Mutations in a nanobody directed at a clostridial putative Se/S carrier protein

The target is the putative Se/S carrier protein-like domain-containing protein from Clostridium.

Target sequence: MISVQYYIVTFINTHEAIKAESEAKKVDMKFNVIPTPTQISKSCGISLKVDEENMPKIYELIEADKIVYKNIYYKNENNEIEVIK

Starting nanobody, numbered sequentially: EVQLVESGGGLVEAGGSLRLSCVASGLKPDILLLAWFRQVPGQEREFVSHIGRYRGSTYYADSVKGRFTISRDNAKNAMYLQMNELKPDDTAVYYCAASSIFSRGAVSPSEIDFWGQGTQVTVSS

Folding the sequences together gives this model.
């Protein structure tokens, strides 16, 4: 599957990234674990790639205090990355 | 386009009740918090209560805790503020508000992305 637009959820450290992966699996949402893009600095090297349709599940996990993220970015179809936060 | 429309304001005697409604349209998925603020002329907008967009987590300012109840109906894209045991000090214009920032505590006006036009609540002694 080729998705040219998606969200990137970043983390302060590996522990939070692994916890986020585990929580995302528990709610059966679609996502990928990816290396954090090099354009994004001062972040853990592991991030979650999430399609737009699954972002509400990320937001629900944030409200439930099950995921602690550093930033959320959007990569558009022109490969431009912007901070959503 | 995001629109927040308040209703339900009015004149009520001290000790009475009112229920405010806010109908929201155009909210993007990254809006995480819906809130009520109030404002007395000449003063900054004061935080009243907020509710989480996705799980309904609530928080109240100390001045209204136990008297006001925030709730929402996702099917109607609506948020409500049930105001009981109203006091003259509750007299204000009440605003519906929405934010992309989630908080478990009080929120300042600068953290709000969208505001409604407000509805007047007047509590007579």
């Amino acid at each position: 599957m080729i998705s040219v637009q998606y969200y990137i959820v970043t983390f302060i450290n590996t522990h939070e990234a692994i916890k986020a992966e585990s929580e995302a699996k528990k709610v059966d949402m679609k996502f990928n674990v990816i290396p954090t893009p090099t354009q994004i600095s001062k972040s853990c090297g592991i991030s979650l790639k999430v399609d737009e349709e699954n972002m509400p599940k990320i937001y629900e996990l944030i409200e439930a205090d099950k995921i602690v993220y550093k930033n959320i970015y959007y990569k558009n179809e022109n490969n431009e990355i912007e901070v959503i936060k | 386009e995001v629109q927040l429309v308040e209703s339900g304001g009015g004149l009520v005697e001290a000790g009475g009740s009112l229920r405010l409604s806010c109908v929201a349209s155009g909210l993007k998925p990254d809006i995480l918090l819906l809130a009520w603020f109030r404002q007395v002329p000449g003063q900054e907008r004061e935080f009243v209560s907020h509710i989480g967009r996705y799980r309904g987590s609530t928080y109240y300012a100390d001045s209204v805790k136990g008297r006001f109840t925030i709730s929402r109906d996702n099917a109607k894209n609506a948020m409500y503020l049930q105001m009981n045991e109203l006091k003259p000090d509750d007299t204000a214009v009440y605003y519906c508000a929405a934010s992309s920032i989630f908080s478990r505590g009080a929120v300042s006006p600068s953290e709000i992305d969208f505001w409604g036009q407000g509805t007047q609540v007047t509590v007579s002694s």

Nothing here has been measured; all structures and effects on binding are computed predictions.

After p.Asp30Glu, p.Leu32Ile and p.Tyr54Phe, the binder shows a large predicted loss in affinity relative to the starting parent sequence. In the parent, Asp30 and Leu32 of CDR1 rest against target Tyr59, while Tyr54 of CDR2 lies along the target helix at Pro56, Tyr59 and Glu60. The mutations are conservative, yet the mutant has no reliable pose from which to assign the loss.

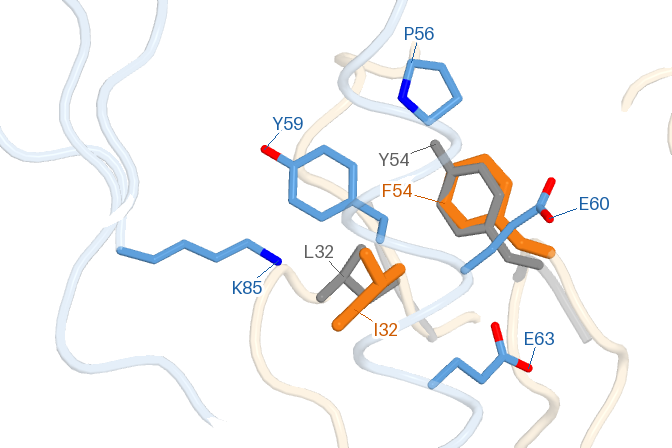
Close-up of p.Tyr54Phe and p.Leu32Ile, with old side chains in gray, new ones in orange and target residues, including Pro56, Tyr59 and Glu60, in blue. Each close-up shows one of several predicted models, with close polar atoms joined by dashes; some don't hold up in repeat predictions, and the text doesn't count them.

All told, the mutant with p.Pro29Ile, p.Ser57Lys and p.Phe102Tyr is predicted to bind much more weakly. The parent's Pro29 only grazes target Tyr59, but Ser57 hydrogen-bonds to target Glu63, which Phe102 of CDR3 also touches. Lysine, although opposite in charge to Glu63, may be too long to replace serine's close bond. The mutant's placement is too uncertain to confirm this.

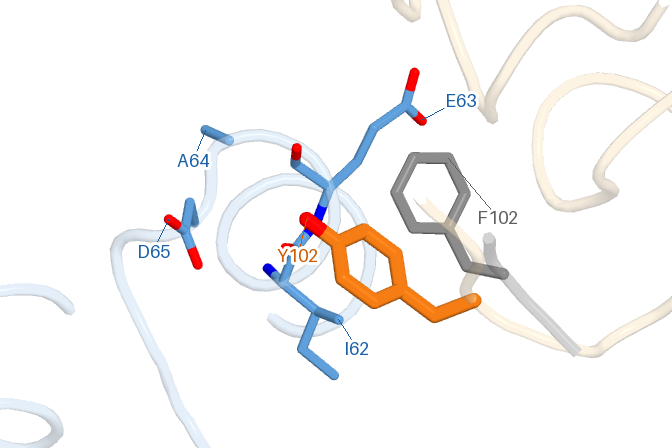
p.Phe102Tyr laid onto the parent's pose, beside target Ile62, Glu63, Ala64 and Asp65.

What p.Gly52Leu, p.Arg53His and p.Gly56Leu do is sharply reduce predicted binding. All three positions face target Glu63 from CDR2, the first two brushing it and Gly56 bonding to it through the backbone. Two leucines may be poor neighbours for a carboxylate, or may distort a loop built around glycines, but no dependable pose emerges.

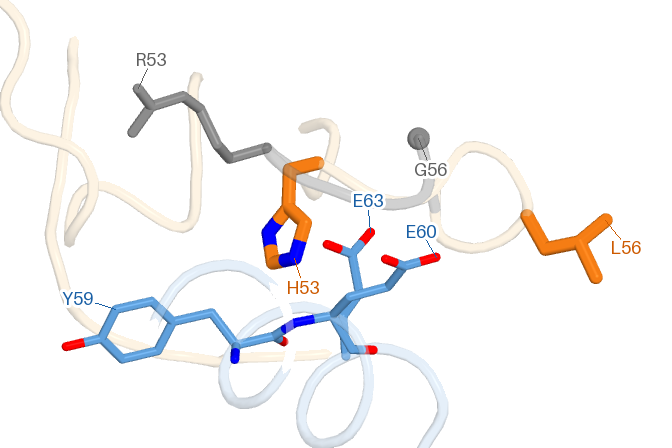
p.Gly56Leu and p.Arg53His overlaid on the parent's pose, near target Tyr59, Glu60 and Glu63.

With p.Asp30Ser, p.Phe102Leu and p.Ile112Leu, predicted binding suffers. Smaller side chains replace the binder residues touching target Tyr59 and Glu63, whereas Ile112 in CDR3 has no lasting contact to lose. Reduced packing is a plausible cause, although the new contacts cannot be established.

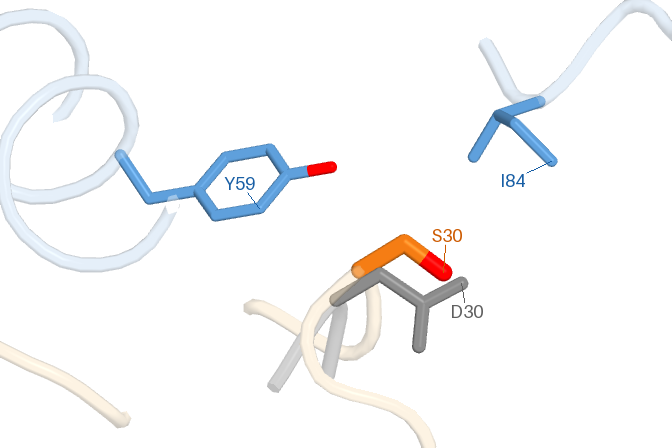
p.Asp30Ser, with target Tyr59 and Ile84.

After p.Asp30Glu and p.Arg55Tyr, the modelled affinity falls below that of the parent sequence. Arg55 in CDR2 lies against target Glu60, Glu63 and Ala64 and forms a salt bridge with Glu60, which neutral tyrosine cannot make. This mutant is not placed with confidence, so the salt bridge's part in the loss remains open.

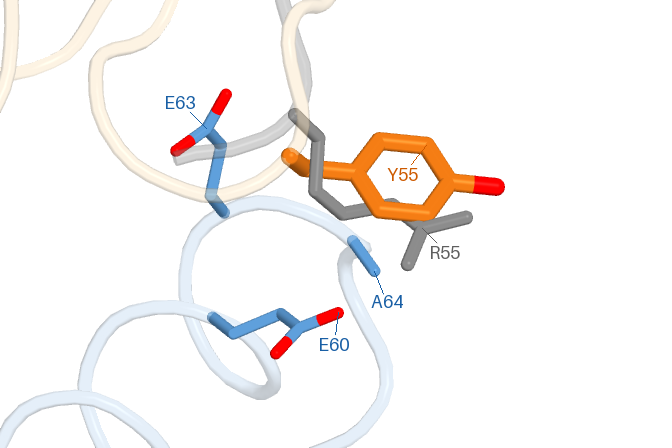
p.Arg55Tyr, with target Glu60, Glu63 and Ala64.

The mutant carrying p.Asp30Thr, p.Arg53Glu and p.Arg55Ser is expected to bind far more weakly. Threonine alters the contact with target Tyr59, while CDR2 loses two positive charges and gains a negative one beside target Glu60 and Glu63. Electrostatic repulsion is a reasonable inference, though there is no settled pose to support it.

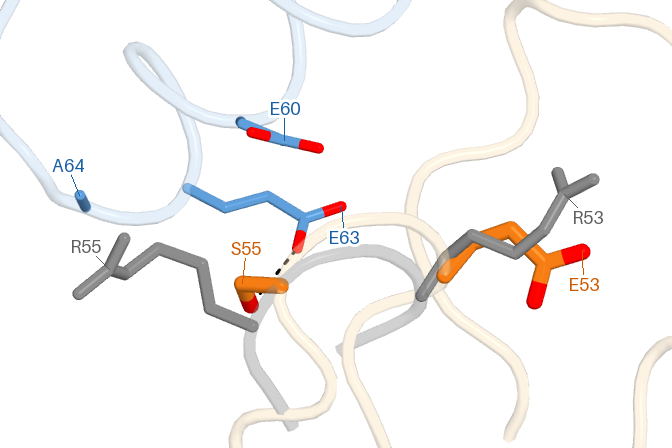
p.Arg55Ser and p.Arg53Glu near target Glu60, Glu63 and Ala64.

The effect of p.Asp30Glu and p.Tyr54Phe is to reduce computed binding greatly. This repeats the first mutant without its change at binder position 32, so that change is not needed for the loss. Phenylalanine keeps the ring that covers target Pro56, Tyr59 and Glu60 but lacks the hydroxyl. The pose is again unresolved, and the two mutations cannot be separated.

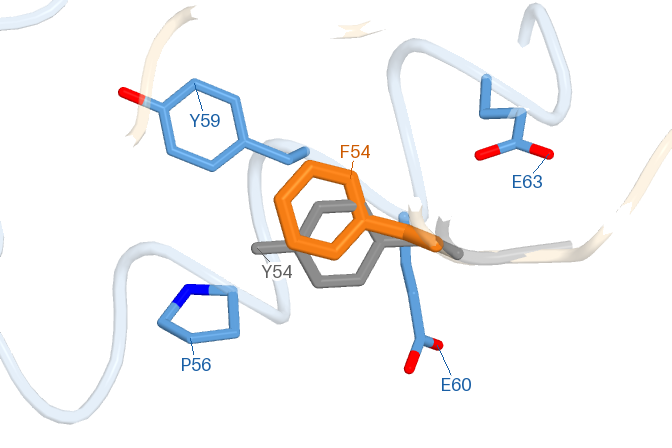
p.Tyr54Phe beside target Pro56, Tyr59, Glu60 and Glu63.

In the case of p.Asp30Tyr, p.Gly52Phe and p.Ala106Lys, predicted binding suffers badly. Aromatic rings replace small binder residues next to target Tyr59 and Glu63, and lysine enters a CDR3 position with no stable target contact. Phenylalanine offers the glutamate no polar partner, but without a credible pose this is only one possible explanation.

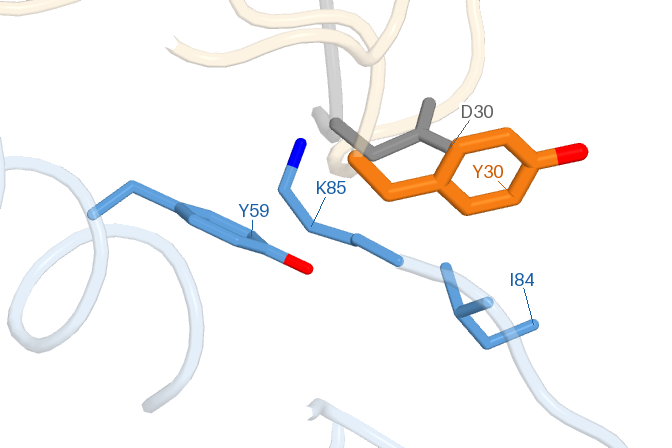
p.Asp30Tyr, with target Tyr59, Ile84 and Lys85.

After p.Leu32Ile, p.Gly52Arg and p.Arg55Tyr, the binder shows a large predicted gain in affinity, and this mutant becomes the parent sequence. Ile32 retains the contact with target Tyr59. Arg52 packs against target Glu63, which glycine hardly reached, and Tyr55 covers Glu63 and Ala64, giving up the salt bridge to Glu60. Binder residues 54, 56 and 57 lose their backbone hydrogen bonds to Glu63. In exchange, the binder's Pro29 gains a contact with target Glu52, and its Phe102 gains target Tyr59 and Ile62.

The interface thus appears to resettle with broader packing. Arginine's positive charge may suit the acidic surroundings, which would fit the losses in mutants with leucine or phenylalanine at binder position 52. It is the only mutation here not already seen in a weaker mutant, but it is not tested alone, and the gain belongs to the combination.

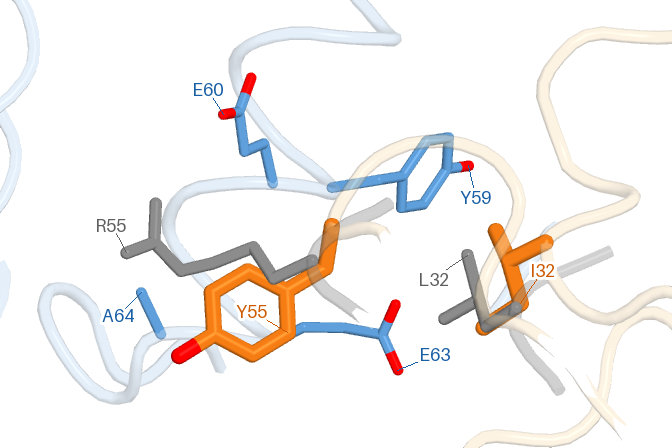
p.Arg55Tyr and p.Leu32Ile, with target Tyr59, Glu60, Glu63 and Ala64.

Taken together, p.Ile32Val and p.Arg104Leu give a mutant predicted to bind more weakly than the new parent. Val32 still touches target Tyr59, and the binder's Pro29 picks up target Met55. Arg104 in CDR3, however, has a salt bridge to target Asp65 and a hydrogen bond to the Glu63 backbone, whereas Leu104 makes no persistent contact. Losing this polar anchor is the likelier cause, though the smaller valine may contribute.

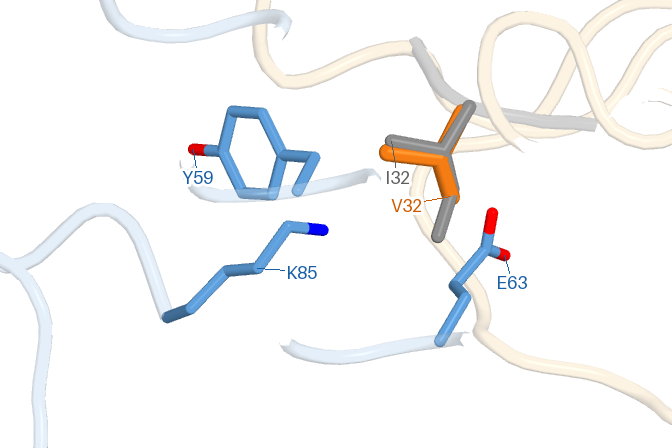
p.Ile32Val, with target Tyr59, Glu63 and Lys85.

What p.Asp30Glu and p.Ala106Pro do is boost predicted binding, and both are carried into the parent sequence. Binder residue 30 now sits by a target strand, packing against Ile84 and bonding through its backbone to Lys85, whether it is aspartate or glutamate. Neither alanine nor proline at position 106 steadily touches the target. The contacts therefore do not explain the gain, although proline may stiffen CDR3. The presence of Glu30 in three earlier, weaker mutants shows that a mutation must be judged with its companions and background.

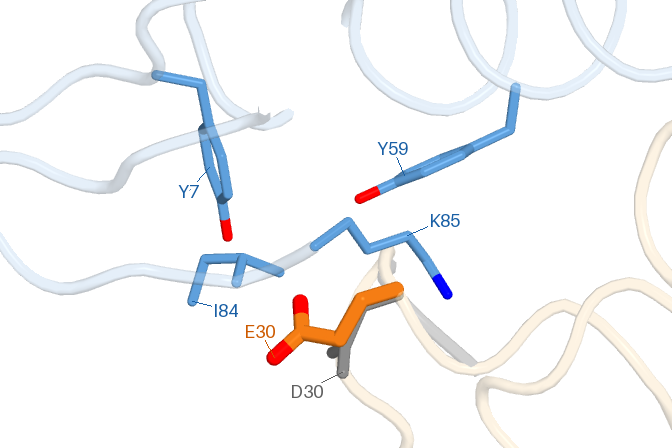
p.Asp30Glu, with target Tyr7, Tyr59, Ile84 and Lys85.

With p.Ile32Val, p.Arg52Tyr and p.Tyr55Ile, modelled binding deteriorates severely. The mutant shortens the side chain on target Tyr59, removes the positive charge beside Glu63 and replaces the ring over Glu63 and Ala64 with a branched chain. Any of these could matter, and no trustworthy pose distinguishes them.

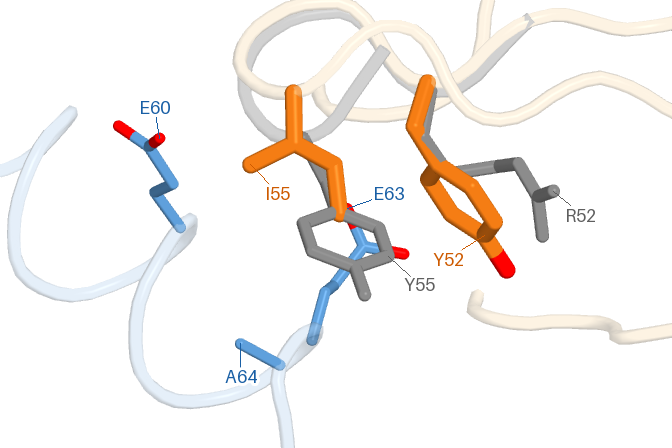
p.Tyr55Ile and p.Arg52Tyr superimposed on the parent's pose, near target Glu60, Glu63 and Ala64.

After p.Ile32His, p.Arg52Trp and p.Tyr55Asn, predicted affinity drops far below the parent's. The same three binder positions now present a polar ring to target Tyr59, a bulky neutral ring to Glu63 and a short amide to Ala64. The binding arrangement is uncertain, but the result suggests that bulk alone does not replace Arg52.

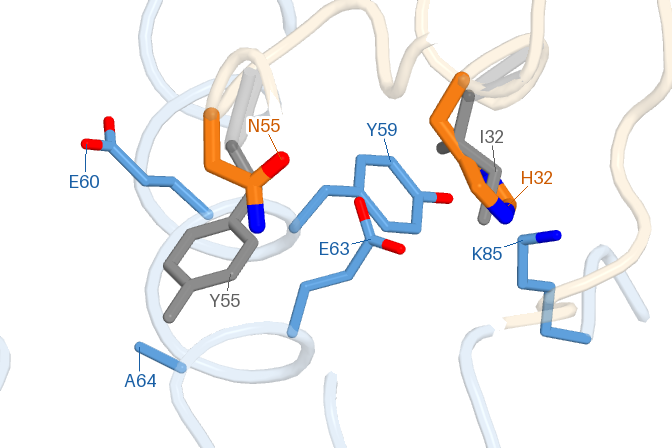
p.Tyr55Asn and p.Ile32His laid onto the parent's pose, near target Tyr59, Glu63, Ala64 and Lys85.

Overall, the p.Tyr54Ile and p.Tyr55Phe mutant is expected to bind much more weakly. The parent's adjacent tyrosines cover the target helix from Pro56 to Ala64, and the mutant loses one ring and both hydroxyls. Side chains that are both aromatic and polar may suit this glutamate-bearing surface better than purely hydrophobic ones, though the mutant yields no firm pose.

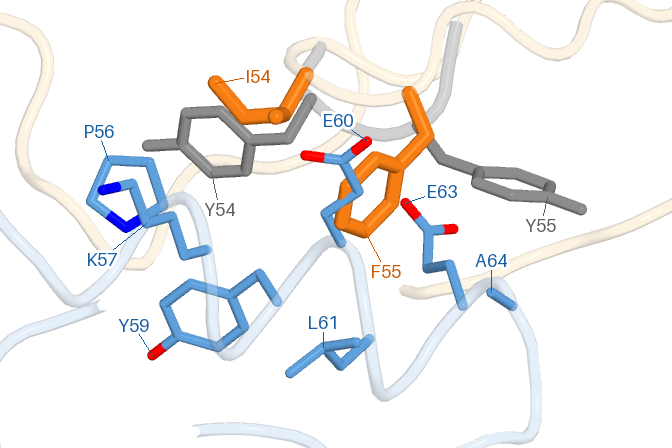
p.Tyr55Phe and p.Tyr54Ile placed on the parent's pose, along target Pro56, Tyr59, Glu60, Glu63 and Ala64.

The effect of p.Ile32Asn and p.Ser100Ile is a steep reduction in predicted binding. Asn32 gives up the packing on target Tyr59 and instead hydrogen-bonds to target Lys85. In CDR3, Ile100 preserves the backbone bond that serine makes to Lys85. The new hydrogen bond seems a poor exchange for hydrophobic contact, although the larger residue at position 100 may also carry a cost.

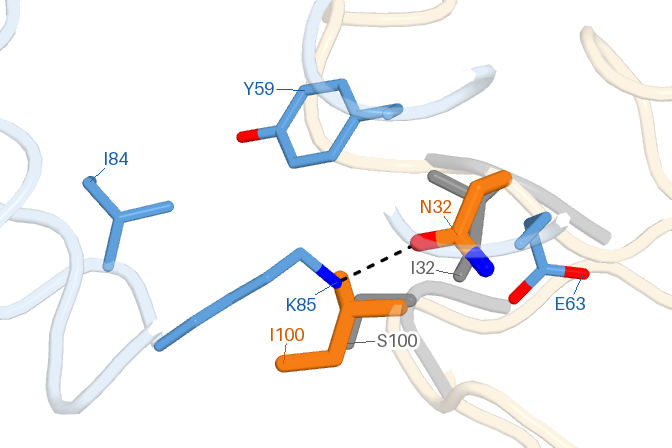
p.Ile32Asn and p.Ser100Ile, with target Tyr59, Glu63, Ile84 and Lys85.

As for p.Glu30Ile, p.Arg52Glu and p.Phe102Leu, computed binding suffers heavily. Binder position 30 loses its charge near target Lys85, and position 52 now sets a negative charge against target Glu63. Leucine replaces a ring that touches target Tyr59, Ile62, Glu63, Tyr69 and Lys85. Repulsion and poorer packing are both plausible, but the mutant cannot be positioned reliably.

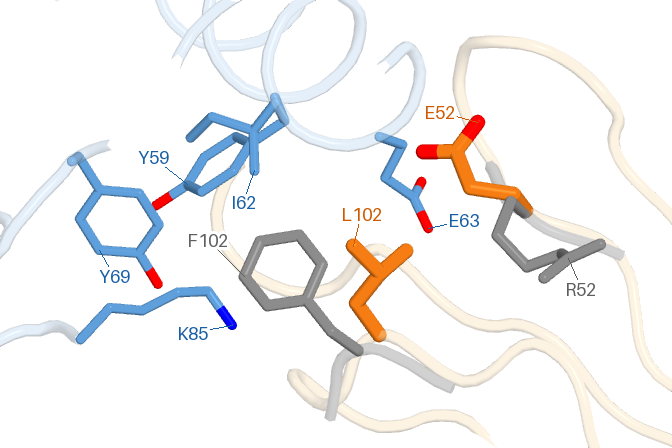
p.Phe102Leu and p.Arg52Glu overlaid on the parent's pose, with target Tyr59, Ile62, Glu63, Tyr69 and Lys85.

The best design overall carries p.Asp30Glu, p.Leu32Ile, p.Gly52Arg, p.Arg55Tyr and p.Ala106Pro. It is predicted to bind far better than the starting nanobody, with moderate confidence in its interface.

Final sequence: EVQLVESGGGLVEAGGSLRLSCVASGLKPEIILLAWFRQVPGQEREFVSHIRRYYGSTYYADSVKGRFTISRDNAKNAMYLQMNELKPDDTAVYYCAASSIFSRGPVSPSEIDFWGQGTQVTVSS

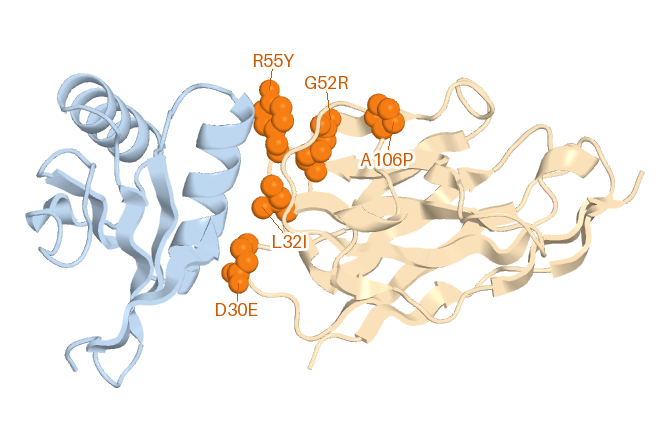
The whole final complex, with the target in pale blue, the binder in pale orange and side chains that differ from the start as orange spheres.

The predictions favor a binder that covers the target's helical surface from Glu52 to Ala64 and reaches the strand at Ile84 and Lys85. Around target Tyr59, they favor hydrophobic packing from Ile32 and Phe102, with the binder's tyrosines at 54 and 55 extending along the helix. They favor arginine at binder positions 52 and 104, facing target Glu63 and Asp65 respectively. At the edge, Pro29 meets target Tyr7, Glu52 and Met55, while the backbones of Glu30 and Ser100 bond to Lys85; Pro106 is retained without a direct contact.

The predictions disfavor acidic or hydrophobic replacements for the arginines facing the target's acidic residues, smaller or polar side chains at binder position 32, and replacement of Tyr54 or Phe102. Because every mutant combines mutations, these preferences are inferences, best supported for the combination found in the final design.